# Reshaping a nanobody against muconolactone Delta-isomerase

We begin with a nanobody of 118 residues, sitting against muconolactone Delta-isomerase from Variovorax. Every structure and outcome here comes from computation, and none has been measured in an experiment.

Here is the target, possibly one domain of the protein: MQFMLNIDFTMPAHFTPQEALALRGLENAHALALMEQKVLLGIWRVVGRTSNFSLWQAPTLEALHATLSALPMFPFMKIQVTPLIEHPVAAAFAQHHEGGLA

And here is the starting nanobody: QVQLVESGGGLVRPGGSLRLSCAASGSISSFLAMGWYRQAPGKQRELVARIFRDGTTAYADSVKGRFTISRDNAKNAVYLQMNSLKPEDTAVYYCNAIPSRREAPEYWGQGTQVTVSS

Folding the sequences together gives this model.
Amino acid sequence: MQFMLNIDFTMPAHFTPQEALALRGLENAHALALMEQKVLLGIWRVVGRTSNFSLWQAPTLEALHATLSALPMFPFMKIQVTPLIEHPVAAAFAQHHEGGLA
Amino acid sequence: QVQLVESGGGLVRPGGSLRLSCAASGSISSFLAMGWYRQAPGKQRELVARIFRDGTTAYADSVKGRFTISRDNAKNAVYLQMNSLKPEDTAVYYCNAIPSRREAPEYWGQGTQVTVSS
């Protein structure tokens, strides 16, 4: 199953720049691992904000929640989840171009 | 729900060393981060050192190279090794813990006094 997430977060107000950098580094390392596992399929910065839109793959809602809950920045996230299905145009394109990647 | 108890404070001469300990009443392996703050009389509480679950650390500029934070998950403890102490390090030192759960409050200890004077 695929999901588009809109994730917004607020760093704790008392964090120094060094603490914020360390936490972001830890989060980024987890996100890269999830991309290697094809659980996180894409991630985009919202221009001018610290939020993102990201494309996730999980077999169930429970699996998605468990994965998100393990992220270092989870305590500071506001998450909107939009479930997705394959669009007929994407399916048609993949059939004609033998290599459509997911 | 989790209690943090600091120990190891005291009086030390300039250039001396102290090791602070923070014992938790429960498992610290589930915390996102633990840290040390300090507050001198008439000053705001400030970060001294932070350690994250993966071992990544952050230090205040004023203590870099002199202080080292570490954790021992088996003992449910966090430590602050303080070397080359200066009179400016005189403060009450507080242990802090940040849970991994959403909307959970941070935990604070009661503090331990460190006094650096001749």

We number each chain sequentially, without an antibody numbering scheme.

Look first at CDR2. The binder's R50 forms a salt bridge with the target's E19, while F52, D54, T56 and A58 lie along the target helix carrying Q18, E19, A22, L23 and L26. From CDR1, L32 rests on the target's L23, P72 and F76.

In CDR3, I98 meets the target's F15, E106 hydrogen-bonds to its H14, and R102 reaches its loop around F74. The framework joins in too, with Y37 on the target's H14 and L47 on its T16 and E19. Each round mutates the current lead, the best design so far.

## Round 1: A104->G

We start in CDR3 with A104->G, removing a methyl group that has no steady contact with the target. Given this mutation, the model would expect diminished binding, and we keep the starting design.

The variant finds no reliable pose. Contacts don't explain that, though glycine may loosen the loop.

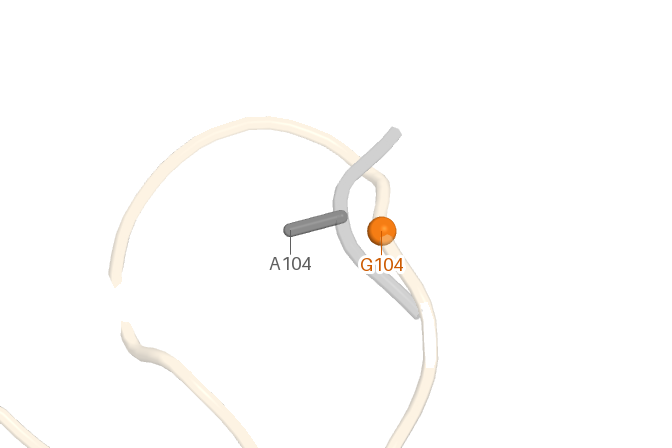
A104->G in close-up, with the old side chain gray, the new one orange, and no target residue (blue in other views) near enough to draw. These views use one predicted model apiece and draw its polar contacts as dashes; the description keeps to bonds found in a majority of the models.

## Round 2: R53->F

Next is R53->F in CDR2, where the arginine only grazes the target's A70 and P72. The predicted verdict is greatly reduced binding, so the lead stands.

The model cannot place this variant with confidence. Such light contacts give us little explanation for so large a drop.

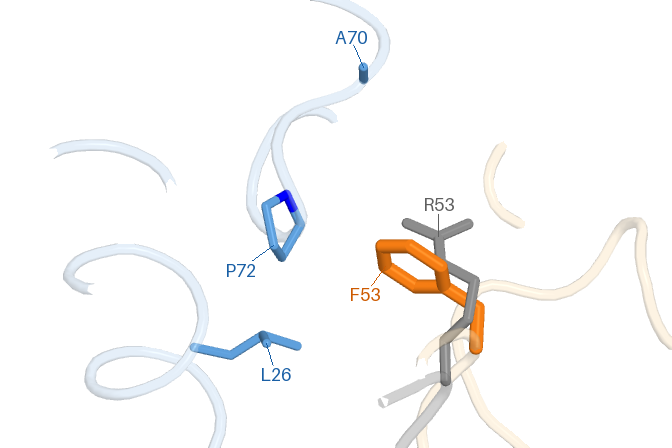
R53->F beside the target's L26, A70 and P72.

## Round 3: R102->W

The binder's R102 lies against the target's F74 and P75 and hydrogen-bonds to the backbone of M77. We try R102->W. Against the current lead, predicted binding is far weaker, and we set it aside.

No dependable pose emerges. A rigid tryptophan probably cannot copy the way arginine lies along a surface and offers a hydrogen bond at its tip.

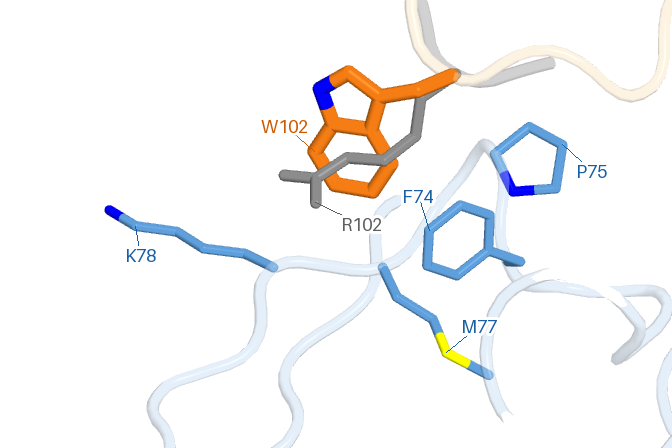
R102->W with the target's F74, P75, M77 and K78.

## Round 4: R50->K

Now consider R50->K, at the CDR2 arginine that leans on the target's E19 and pairs with its charge. For this variant, predicted affinity stays about level, and we retain arginine.

Lysine keeps both the packing and the salt bridge. That suggests either long, positive side chain can serve here.

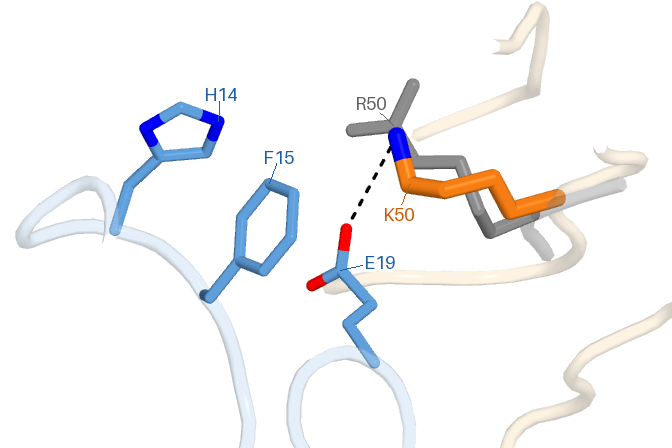
R50->K near the target's H14, F15 and E19.

## Round 5: L32->D

In CDR1, L32->D replaces the leucine resting on the target's L23, P72 and F76. With this mutation, the model expects sharply diminished binding. Leucine stays.

The variant has no convincing pose. Those three partners are nonpolar, so aspartate would likely give up water around its charge and get little in return.

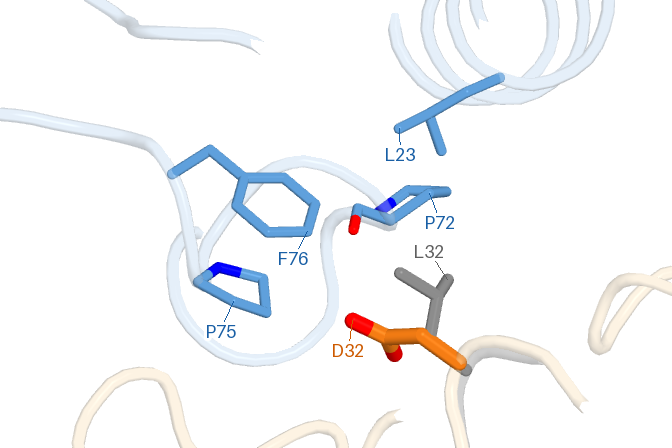
L32->D laid onto the earlier design's pose, with the target's L23, P72, P75 and F76.

## Round 6: E103->Q, A104->G and P105->E

Here three CDR3 residues change together: E103->Q, A104->G and P105->E. None of the originals touches the target steadily. The computed verdict is improved binding, and all three go into the new lead.

Q103 now packs against the target's F74 and P75 and hydrogen-bonds to the backbone of F74 and M77, while R102 gives up its contacts there. G104 brushes P75, and E105 has no steady partner. Elsewhere, the binder's I98 gains the target's F76, R101 hydrogen-bonds to S69, and the backbone of Y59 bonds to Q18.

The loop seems to have rearranged, presenting a neutral amide well suited to exposed backbone. We cannot credit any one mutation, and remember that A104->G alone was unfavorable.

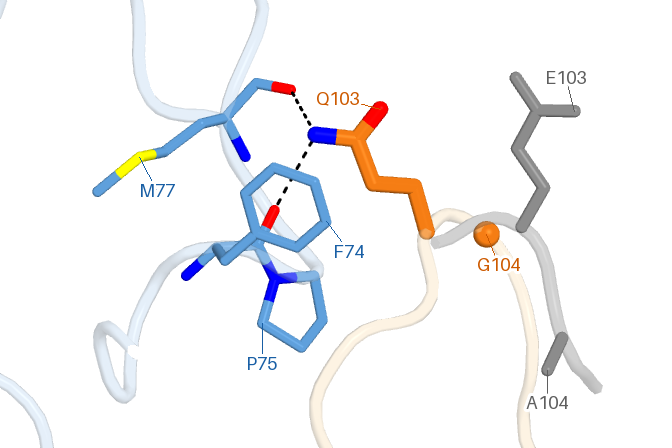
E103->Q and A104->G by the target's F74, P75 and M77.

## Round 7: T56->I, I98->L and Q103->D

We now combine T56->I, I98->L and Q103->D. T56 skims the target's A22, I98 sits on F15 and F76, and Q103 holds the stretch from F74 to M77. Set beside the current lead, the trio is predicted to bind far more weakly, and we keep none of it.

There is no trustworthy pose. Aspartate is shorter than glutamine and lacks its hydrogen-bond donor, which could matter, but this round cannot apportion the blame.

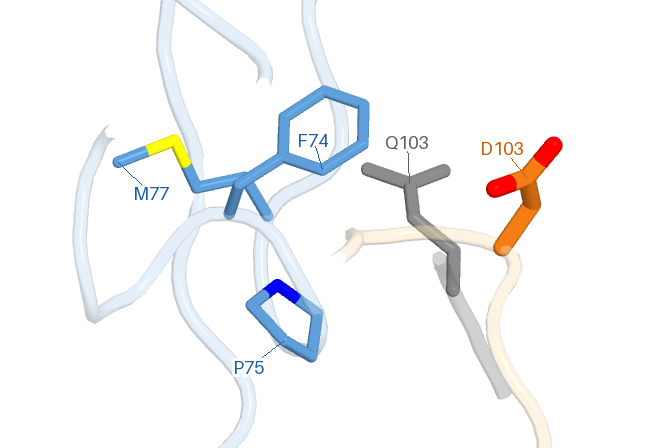
Q103->D laid onto the earlier design's pose, with the target's F74, P75 and M77.

## Round 8: I98->L

Now take I98->L alone, at the CDR3 residue touching the target's F15 and F76. Modelled affinity falls steeply, so isoleucine remains.

Again the model cannot settle on a pose, so this mutation could by itself account for the previous round. Leucine is the same size but branches farther from the backbone, suggesting that shape matters against these two rings.

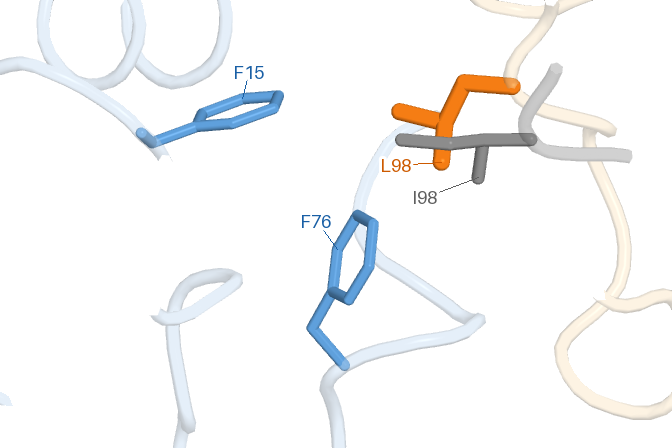
I98->L with the target's F15 and F76.

## Round 9: R53->F

We return to R53->F, now in the lead with the altered CDR3, where the arginine lightly touches the target's H30, A70 and P72. This time the model expects improved binding, and the mutation is carried forward.

F53 shows no steady target contact here, so the contacts don't explain the gain. Since the same mutation fared so badly in round 2, its effect apparently depends on the rest of the binder.

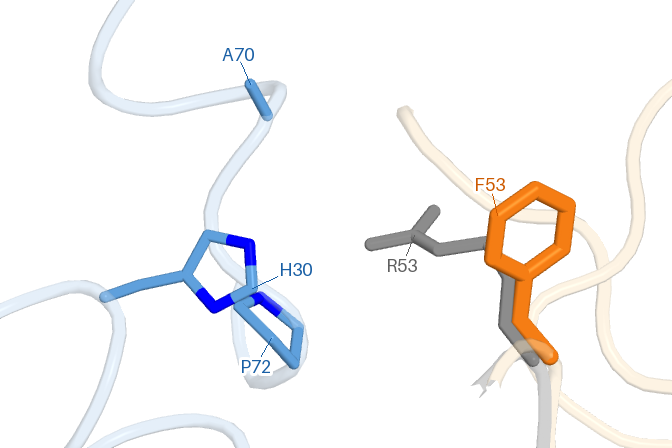
R53->F near the target's H30, A70 and P72.

## Round 10: A58->V

Farther along CDR2, A58->V enlarges a residue that rests on the target's Q18. The verdict, as predicted by the model, is better binding, and valine joins the lead.

V58 reaches both Q18 and E19, although the binder's F52 loses touch with the target's F15. The extra methyl groups plausibly fill space beside the carbon stems of those two polar helix residues.

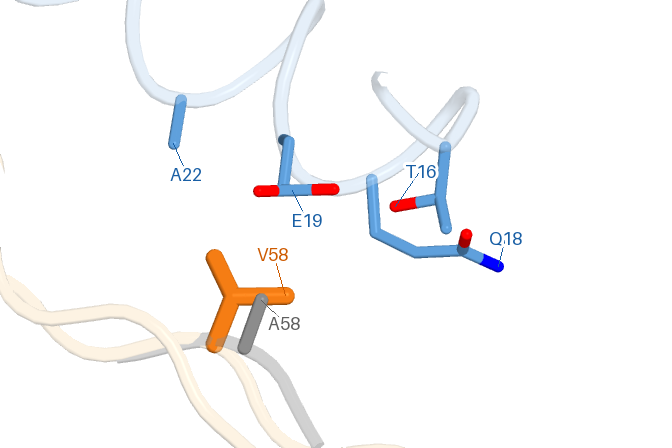
A58->V with the target's T16, Q18, E19 and A22.

## Round 11: D54->N

The binder's D54 lies against the target's L26, and D54->N removes its charge while keeping its size. Compared with the current lead, predicted binding is roughly equivalent, so we stay with aspartate.

Asparagine only just reaches L26. The charge seems to matter little, as we might expect beside a leucine.

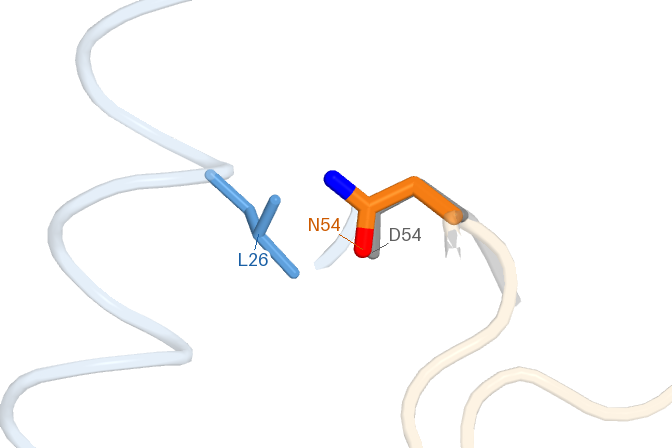
D54->N beside the target's L26.

## Round 12: D54->G

At the same position, D54->G removes the side chain that meets the target's L26. Expected affinity holds about level, and the lead is unchanged.

Glycine makes no steady contact, and the neighboring F53 loses a contact it has by now made with the target's P72. Together, these two rounds suggest that side chain 54 contributes little.

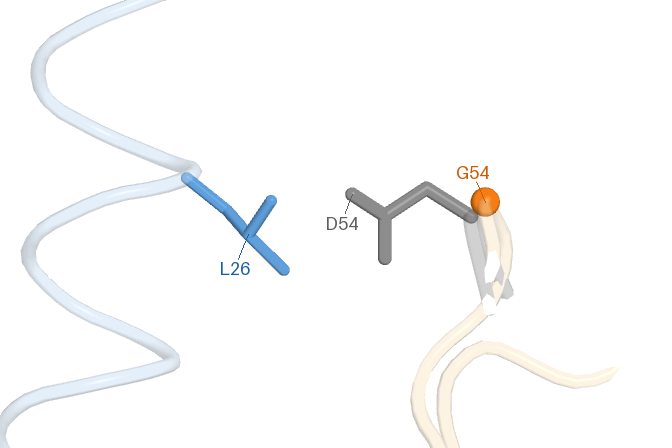
D54->G beside the target's L26.

## Round 13: L32->G, F52->L and Q103->K

This round touches all three CDRs, with L32->G, F52->L and Q103->K. L32 covers the target's L23, P72 and F76; F52 covers A22, L23 and L26; and Q103 bonds to the backbone of F74 and M77. Given these mutations, the model would expect much poorer binding, and we discard them.

No reliable pose remains. Two nonpolar side chains shrink and an amide becomes a charge, so any or all could be responsible.

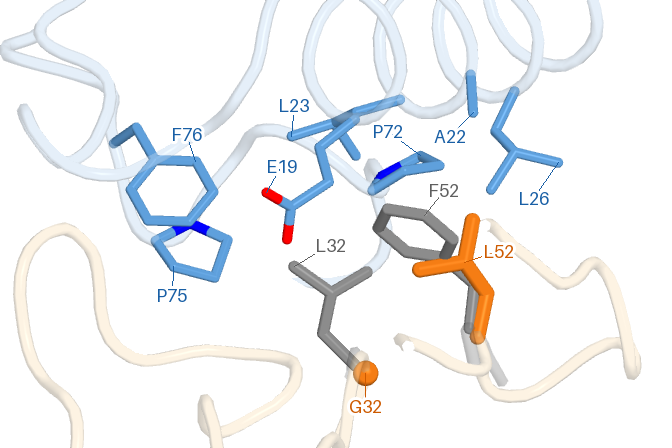
F52->L and L32->G laid onto the earlier design's pose, with the target's E19, A22, L23, L26, P72, P75 and F76.

## Round 14: L32->F

With L32->F, we put an aromatic ring where leucine meets the target's L23, P72 and F76. The modelled verdict is heavily reduced binding, so we keep leucine.

F32 retains L23 and P72 but trades F76 for L26, which the binder's D54 stops touching. New hydrogen bonds, from R101 and G104 to the target's backbone at A66 and P75 respectively, evidently don't compensate. The ring may simply fit this patch poorly.

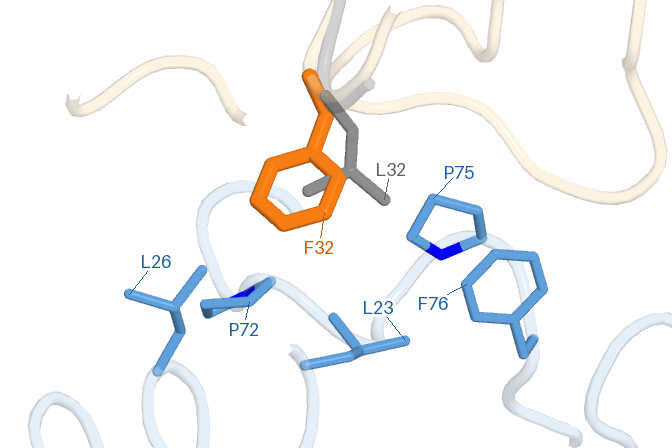
L32->F among the target's L23, L26, P72, P75 and F76.

## Round 15: L32->Y

L32->Y offers a ring with a hydroxyl in place of that leucine, again facing the target's L23, P72 and F76. Next to the current lead, computed binding is much weaker, and the lead holds.

Tyrosine also swaps F76 for L26, the same two hydrogen bonds appear, and the binder's F53 slips off the target's P72. Taking all the variants at 32 together, we can infer a preference for a nonpolar side chain of leucine's size and shape.

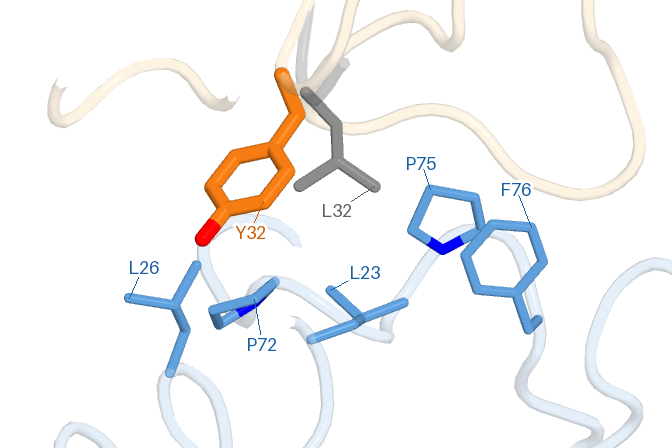
L32->Y among the target's L23, L26, P72, P75 and F76.

## Round 16: A33->S

Next door in CDR1, A33->S adds a hydroxyl to a residue with no steady target contact. For this variant, predicted affinity rises, and it becomes the lead.

Serine has no steady target partner either. The binder's R50 gains the target's F15, while D54 leaves L26. The benefit may be an indirect shift in neighboring side chains, but the contacts don't establish that.

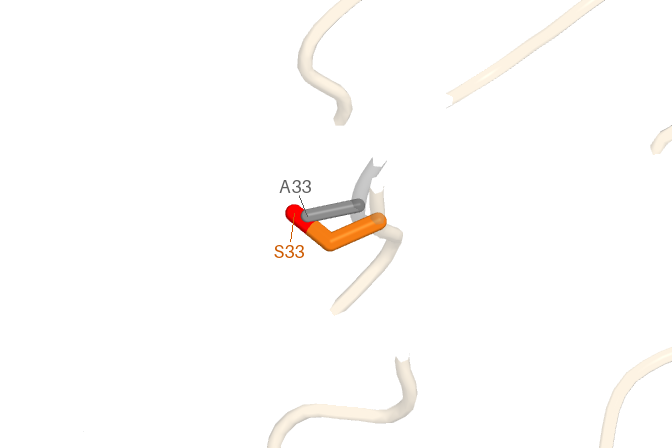
A33->S, with no target residue close enough to be drawn.

## Round 17: R101->V

Back in CDR3, R101->V shortens a side chain that lies across the target's S69 and A70. With valine here, the model expects greatly diminished binding, so arginine stays.

V101 merely brushes S69 and F74. It probably lacks the reach to cover that helix, and it also gives up arginine's charge and hydrogen-bond donors.

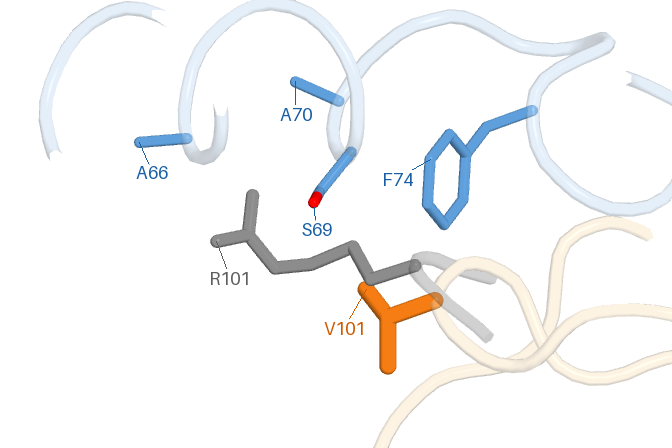
R101->V with the target's A66, S69, A70 and F74.

## What the predictions favor

The best design overall is the lead from round 16: QVQLVESGGGLVRPGGSLRLSCAASGSISSFLSMGWYRQAPGKQRELVARIFFDGTTVYADSVKGRFTISRDNAKNAVYLQMNSLKPEDTAVYYCNAIPSRRQGEEYWGQGTQVTVSS

It carries A33->S, R53->F, A58->V, E103->Q, A104->G and P105->E. Its predicted binding is far better than the starting design's, and the model is confident of the interface.

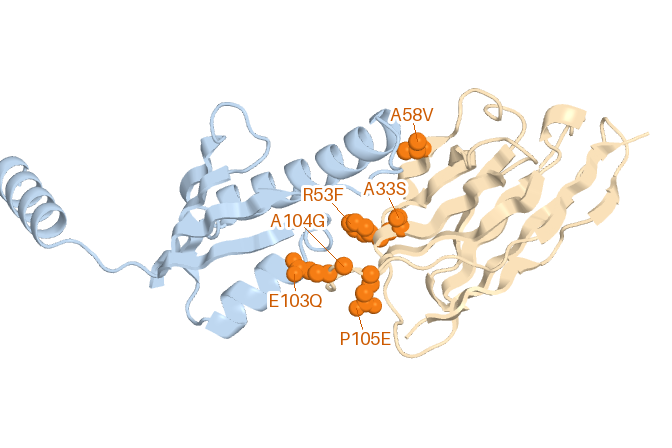
The whole final complex, with the target pale blue, the binder pale orange and side chains that differ from the start as orange spheres.

So what does this target want? The predictions favor well-fitted nonpolar side chains at the center: the binder's L32 on the target's L23, P72 and F76, and I98 on F15 and F76. F52 covers A22, L23 and L26, though it is never changed alone. Valine at 58 suits the target's Q18 and E19, and F53 ends up on H30 and P72, although it is favored only after CDR3 changes.

Around that center, they favor a positive residue at binder position 50 for the target's E19, a long arginine at 101 across S69 and A70, and the reworked CDR3 that brings Q103 to the backbone of F74 and M77. The binder's Y37, E106 and W108 gather around the target's H14, though none is varied. Serine is preferred at 33, and 54 looks tolerant.

They argue against aspartate or aromatic rings at 32, leucine at 98, valine at 101 and, in the original loop, tryptophan at 102. And because a mutation can change its effect as the binder changes, judge each one in the design that will carry it.